# Editing a minibinder against a Phd/YefM antitoxin

A cysteine on an exposed strand lay at the heart of this site, offering its backbone to a strand of the binder. The target was a type II toxin-antitoxin system Phd/YefM family antitoxin from Alphaproteobacteria, possibly a single domain of it.

Target sequence: MKVDFKTLKMMELRSSPGEVLDRVARDGEVFVVERNGQPKACLVPVSFLLPDIAPDRIAKELAKLDGKKESYKLTINESKELEISCPETAAGENIIVSIVLPHGYPNSAPRIYAAQVASNAPKRWPDGALSIFGVTAAWNVKTHDVSHALGLARSGSNTTPSGARPANGRKGRMHHD

Starting 77-residue minibinder: SDSLGLLGPIVKTGKKPLDYSADFDDDIFSVTATDPETGKKKTVTVDLDKAEASISSETFDDEDGPVTLALFFKKIN

A model of the two together, with the target as the first chain:
Amino acid sequence: MKVDFKTLKMMELRSSPGEVLDRVARDGEVFVVERNGQPKACLVPVSFLLPDIAPDRIAKELAKLDGKKESYKLTINESKELEISCPETAAGENIIVSIVLPHGYPNSAPRIYAAQVASNAPKRWPDGALSIFGVTAAWNVKTHDVSHALGLARSGSNTTPSGARPANGRKGRMHHD
Amino acid sequence: SDSLGLLGPIVKTGKKPLDYSADFDDDIFSVTATDPETGKKKTVTVDLDKAEASISSETFDDEDGPVTLALFFKKIN
């Protein structure tokens, strides 16, 4: 992809940060930010950081979580995937539920990680993710979202997975050996 | 090597306009957003010296629904 770079001095960013951010987000402009005459960082559209998730989709996901008063933290994991971590109480325990948005989200279902606190909790894939999508629930690319995945994680702590595949050794090869 | 980082703009939820200020303190980049109606401030920060990706986010309560700001950073290798 061919990108036209513009130099942005800290004085310009400090004096008009909203206008600069709007030009990047709305118009796709790319700036080289300089500090003391040295290039320090490139200010880029968020799609350069998370190329498979549209910025509008990220905003919609967060707005829905905010509307439901969810408490969450955002990280980017070692595989450059957006991870959304929510504190949760399940079966009287405080746990963290993490929803990982894979490359190609929402065309691919999110992975769900949570500590297992109930004896009838869902099985796990070898990488530790709860074996929900494609096992006990379907993923609808047009209607489902992070909030839906959180709901499944919460319900799964009460599920009795009769006949479900074990996380290791049968047909759970979402994780490389 | 001397790789540059990619600093994403703020991803903002909602349409409420905010007043922004930005600053560098050494390698810590920060953006402070102010709600002009209430004067409340929230700051998102990124350490540009980190070897990995990072995100900073903050949420305002607002009469038209919550407004979340997220500032993204990724080191280029």

All structures were modelled, and every verdict on binding was a prediction, not a measurement. Each trial was compared with the reference, the leading design at that point, beginning with the starting binder.

## Trial 1: A53S + K74F

Binder A53, in a loop, touched target I76, while binder K74, on strand 6, lay against target L49. With A53S + K74F, the modelled interface deteriorated. The variant had no reliable pose, so neither edit could be singled out, and both were dropped.

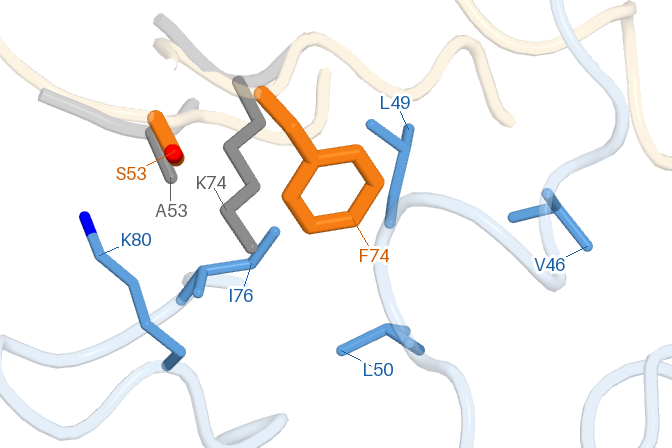
A53S + K74F laid onto the earlier pose near target L49, I76 and K80, with old side chains gray, new ones orange and target residues blue. Dashes in these pictures mark polar contacts in a single prediction; the text follows the consensus of the predictions, so the two can differ.

## Trial 2: K74E

K74E reversed the charge of the binder residue resting on target L49. The modelled interface improved, and this variant became the reference. Glutamate kept the L49 contact and formed a salt bridge with target K80, probably replacing repulsion between lysines with attraction.

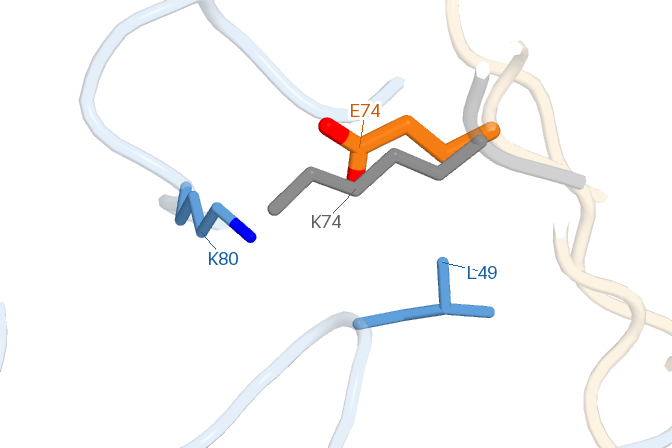
K74E beside target L49 and K80.

## Trial 3: L7K + F72L

Binder L7, on strand 1, hydrogen-bonded through its backbone to target C42 and V44 and touched A41 and L43. Binder F72, on strand 6, met target V46, L49, L50 and I58. L7K + F72L made the modelled interface deteriorate sharply, and both were discarded. No dependable pose emerged. Burying a charge or shrinking a hydrophobic anchor could each have been responsible.

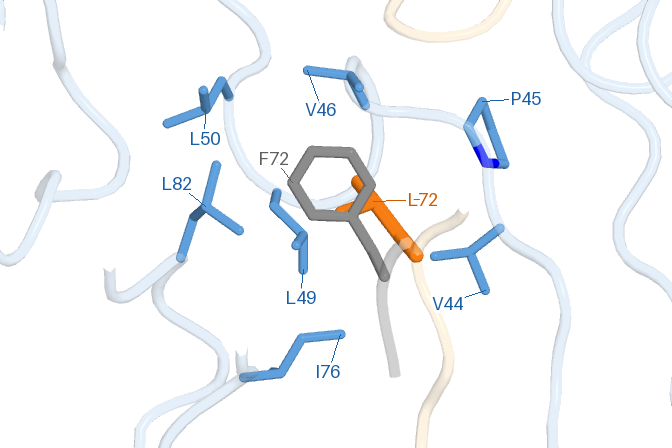
F72L among target V46, L49 and L50.

## Trial 4: G8A

G8A added a methyl group on binder strand 1, where glycine only grazed target V44, V46 and L49. The modelled interface improved, and A8 joined the reference. Alanine sat firmly against those residues, apparently filling a small hydrophobic gap. Farther along, binder I10 gained target V46 and I58, and K12 took over target A59 from V11 and T13.

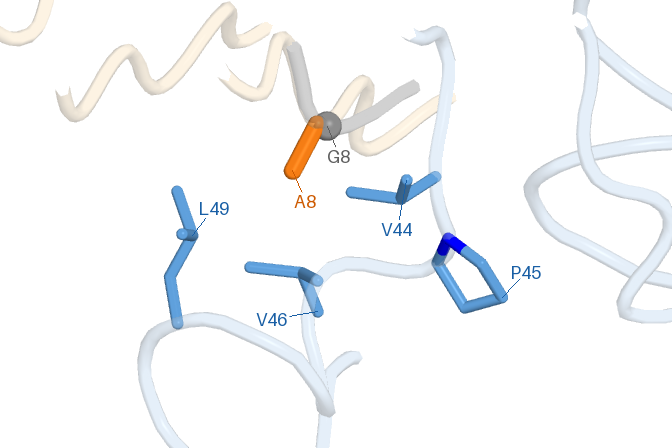
G8A facing target V44, V46 and L49.

## Trial 5: L6I

Binder L6, on strand 1, leaned on target V44 and L49. After L6I, the modelled interface deteriorated, so leucine stayed. Isoleucine reached the same residues, although binder K12 lost target A59. The local contacts did not explain the decline.

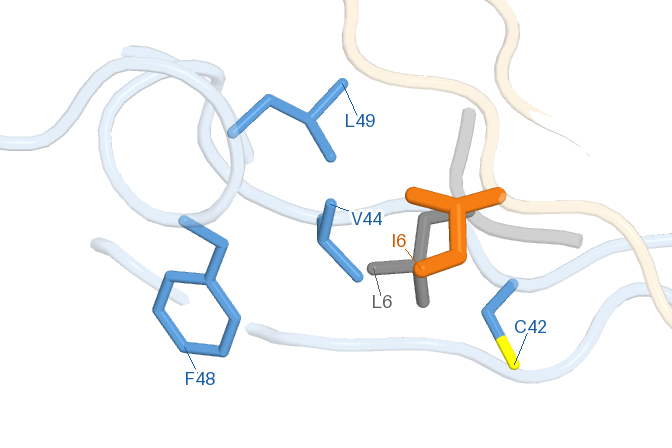
L6I near target C42, V44 and L49.

## Trial 6: F29L + E74F

Binder F29, on strand 3, touched target L13, and binder E74 lay against target L49 in this reference. F29L + E74F brought a large deterioration of the modelled interface and was set aside. L29 still met L13 and F74 added target I76, but binder F24 lost target V33. A smaller side chain at 29 or the missing acid near target K80 may have been costly; the trial could not separate them.

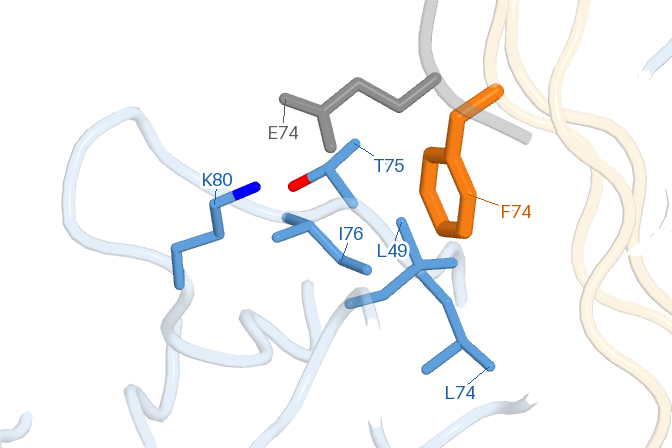
E74F near target L49, I76 and K80.

## Trial 7: F24M

F24M replaced a ring on binder strand 2 that contacted target M10, V33 and K40. The modelled interface improved, giving a new reference. Methionine kept M10 and K40, traded V33 for R35, and made a backbone hydrogen bond to R35. Binder L48 also gained target A41. A flexible, nonpolar chain may have fitted better between the target methionine and the long stems of the basic residues.

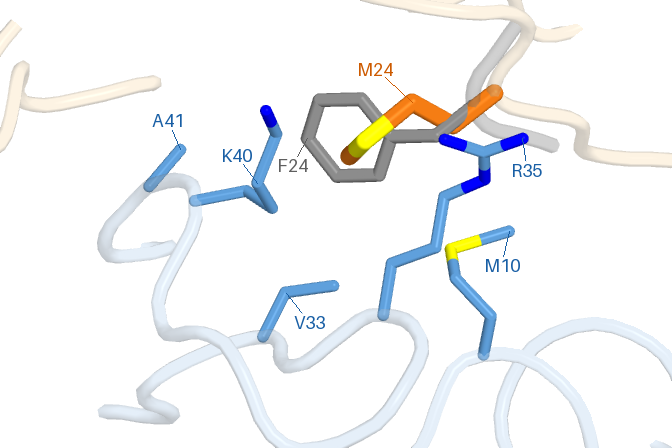
F24M among target M10, V33, R35 and K40.

## Trial 8: A22K

Binder A22, on strand 2, sat against target L13. The modelled interface deteriorated badly with A22K, and alanine was retained. Lysine met target P17 instead of L13, and binder V11 lost target L21. A long, charged chain probably could not occupy the snug hydrophobic spot that suited a methyl group.

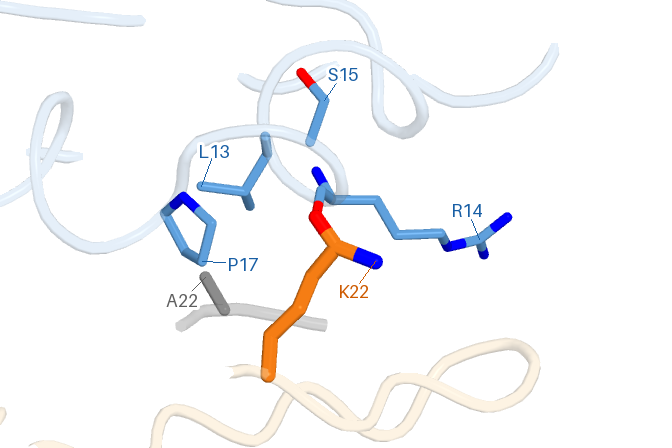
A22K near target L13, R14 and P17, with the old binder laid onto the new pose.

## Trial 9: S57K

S57K lengthened a residue on binder strand 5 that had no consistent target contact. The modelled interface was essentially unchanged, as was the reference. Lysine formed a salt bridge with target D66 and touched Y72, while binder D61 paired with target K69. Exposed charge pairs compete with water, which may explain the lack of gain.

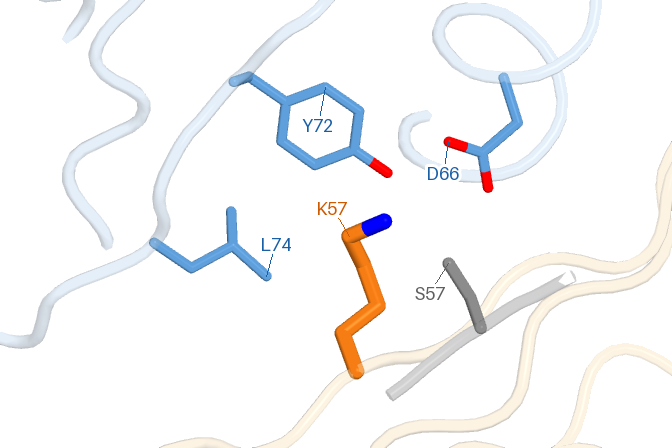
S57K near target D66, Y72 and L74, with the old binder laid onto the new pose.

## Trial 10: L6V

Binder L6 now touched target C42 as well as V44 and L49. L6V left the modelled interface about level and was not adopted. Valine kept V44 and L49; binder positions 4 and 6 lost their packing against C42, while binder P9 gained target L43. Since valine and isoleucine both branch next to the backbone, branching alone could not account for trial 5.

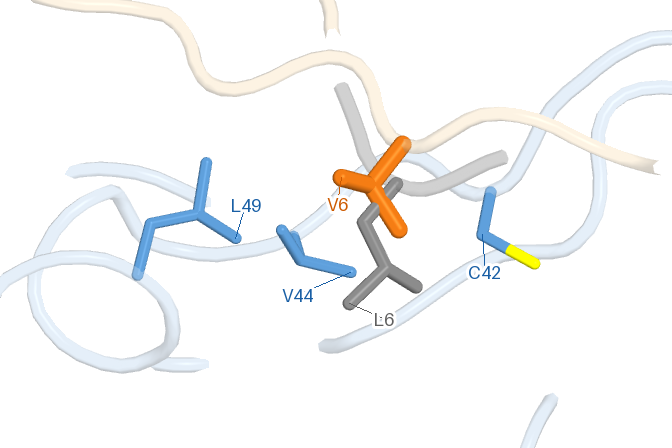
L6V beside target C42, V44 and L49.

## Trial 11: L48I

Binder L48, in a loop, rested on target K40 and A41. With L48I the modelled interface held steady, and the reference kept leucine. Isoleucine retained only K40, and binder L4 lost target C42, suggesting that these contacts mattered little.

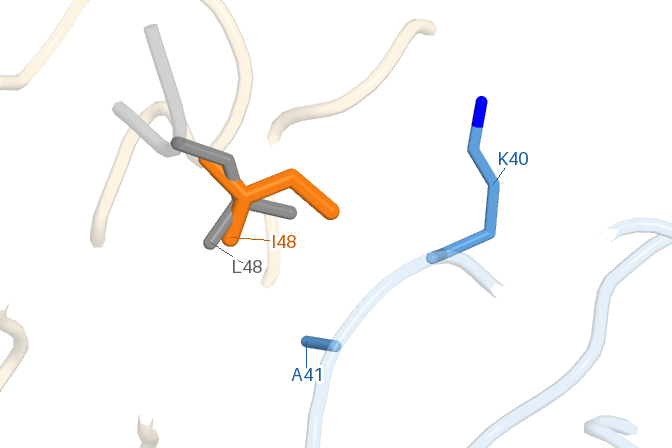
L48I next to target K40 and A41.

## Trial 12: S57K + A70I

Neither binder S57 nor binder A70, on strand 6, had a lasting target contact. Under S57K + A70I the modelled interface improved, and both edits entered the reference. K57 bridged to target D66, hydrogen-bonded to Y72 and lay against L62, Y72 and L74. I70 only brushed target A59 and L62. Because S57K alone had been neutral, isoleucine may have helped seat the lysine, though A70I was never tried alone.

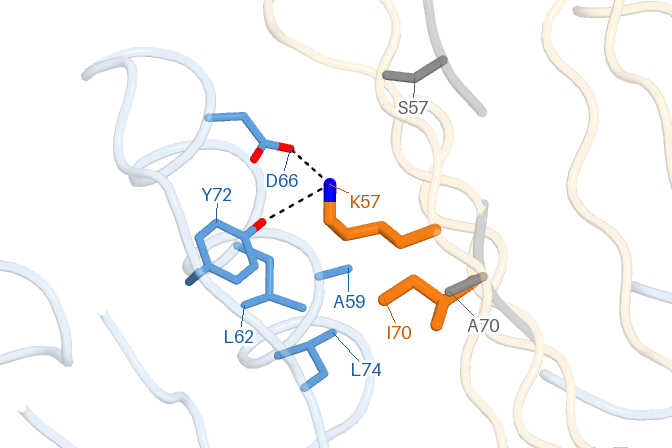
S57K + A70I near target A59, L62, D66, Y72 and L74, with the old binder laid onto the new pose.

## Trial 13: V11D

V11D put an acid on binder strand 1, where valine touched target L21. The modelled interface deteriorated steeply, and valine stayed. The variant could not be placed with confidence. Aspartate favors strands less than valine does, and its charge probably suited the leucine surface poorly.

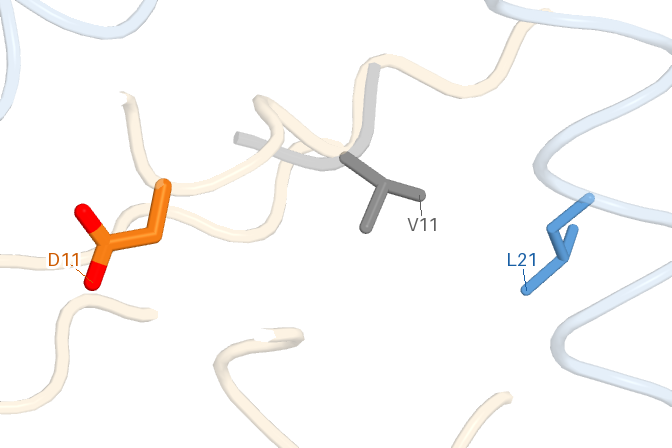
V11D near target L21, with the variant laid onto the earlier pose.

## Trial 14: M24H

Binder M24 contacted target M10, R35 and K40, with a backbone hydrogen bond to R35. M24H caused the modelled interface to deteriorate and was not kept. Histidine preserved that bond and added one to the backbone of target R14, but no longer packed against R35. Binder L48 also lost target K40. As phenylalanine had likewise trailed methionine, flexible packing seemed more valuable here than a ring or extra hydrogen bonding.

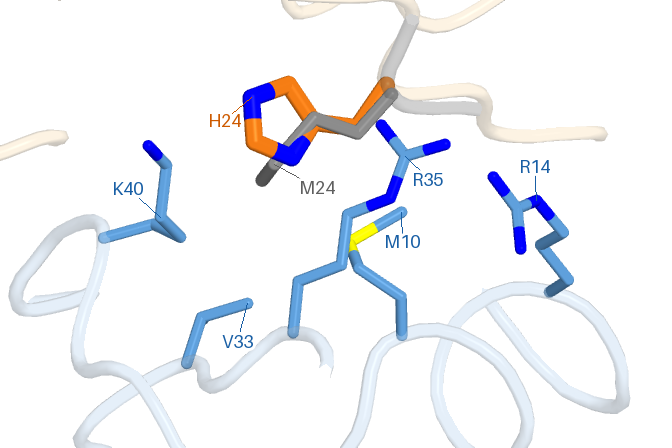
M24H among target M10, R14, R35 and K40.

## Trial 15: F29W

Binder F29 by then touched both target M10 and L13. A marked deterioration of the modelled interface followed F29W, so phenylalanine remained. Tryptophan kept only L13, and binder P9, V11 and T59 lost target L43, L21 and A63, respectively. The larger ring may have pushed the binder out of its close fit.

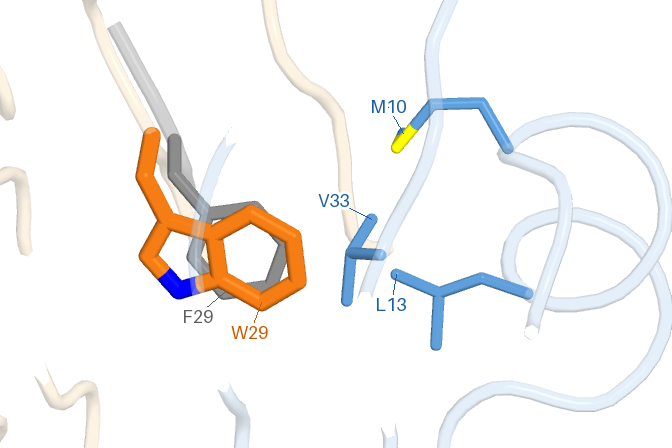
F29W near target M10, L13 and V33.

## The resulting design

The best design came from trial 12 and carried G8A + F24M + S57K + A70I + K74E. Its modelled interface was confident and greatly improved over the start.

Final sequence: SDSLGLLAPIVKTGKKPLDYSADMDDDIFSVTATDPETGKKKTVTVDLDKAEASISKETFDDEDGPVTLILFFEKIN

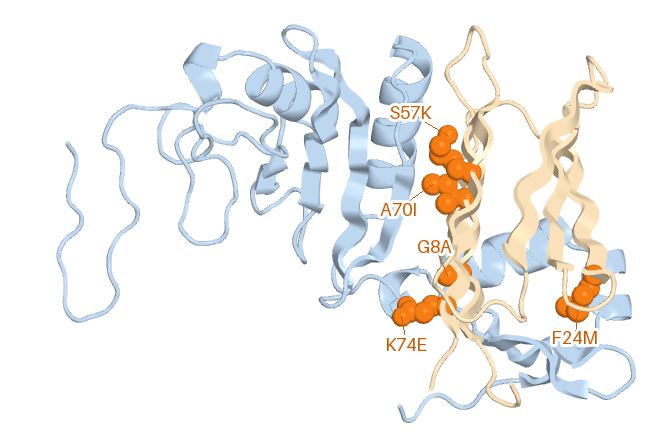
The final complex, with the target pale blue, the binder pale orange and side chains that differ from the start as orange spheres.

## What the predictions favored

The predictions favored a binder strand paired through G5 and L7 with the backbone of target C42 and V44, flanked by hydrophobic side chains. On the binder, that meant leucine or valine at 6, alanine at 8 toward target V44 and V46, and valine at 11 against target L21. Near target M10 and L13, they preferred a small residue at 22, flexible methionine at 24 and phenylalanine at 29. Binder L7 and F72 appeared worth keeping, though they were only changed together.

Charges were favored where the target offered a partner: binder E74 with target K80, and binder K57 with target D66 when accompanied by I70. Binder D23 and D27 also paired with target R14 and K40, but were never varied.

The predictions argued against charges at binder positions 11 and 22, isoleucine at 6, rings at 24 and extra bulk at 29. Additional contacts alone did not guarantee stronger predicted binding.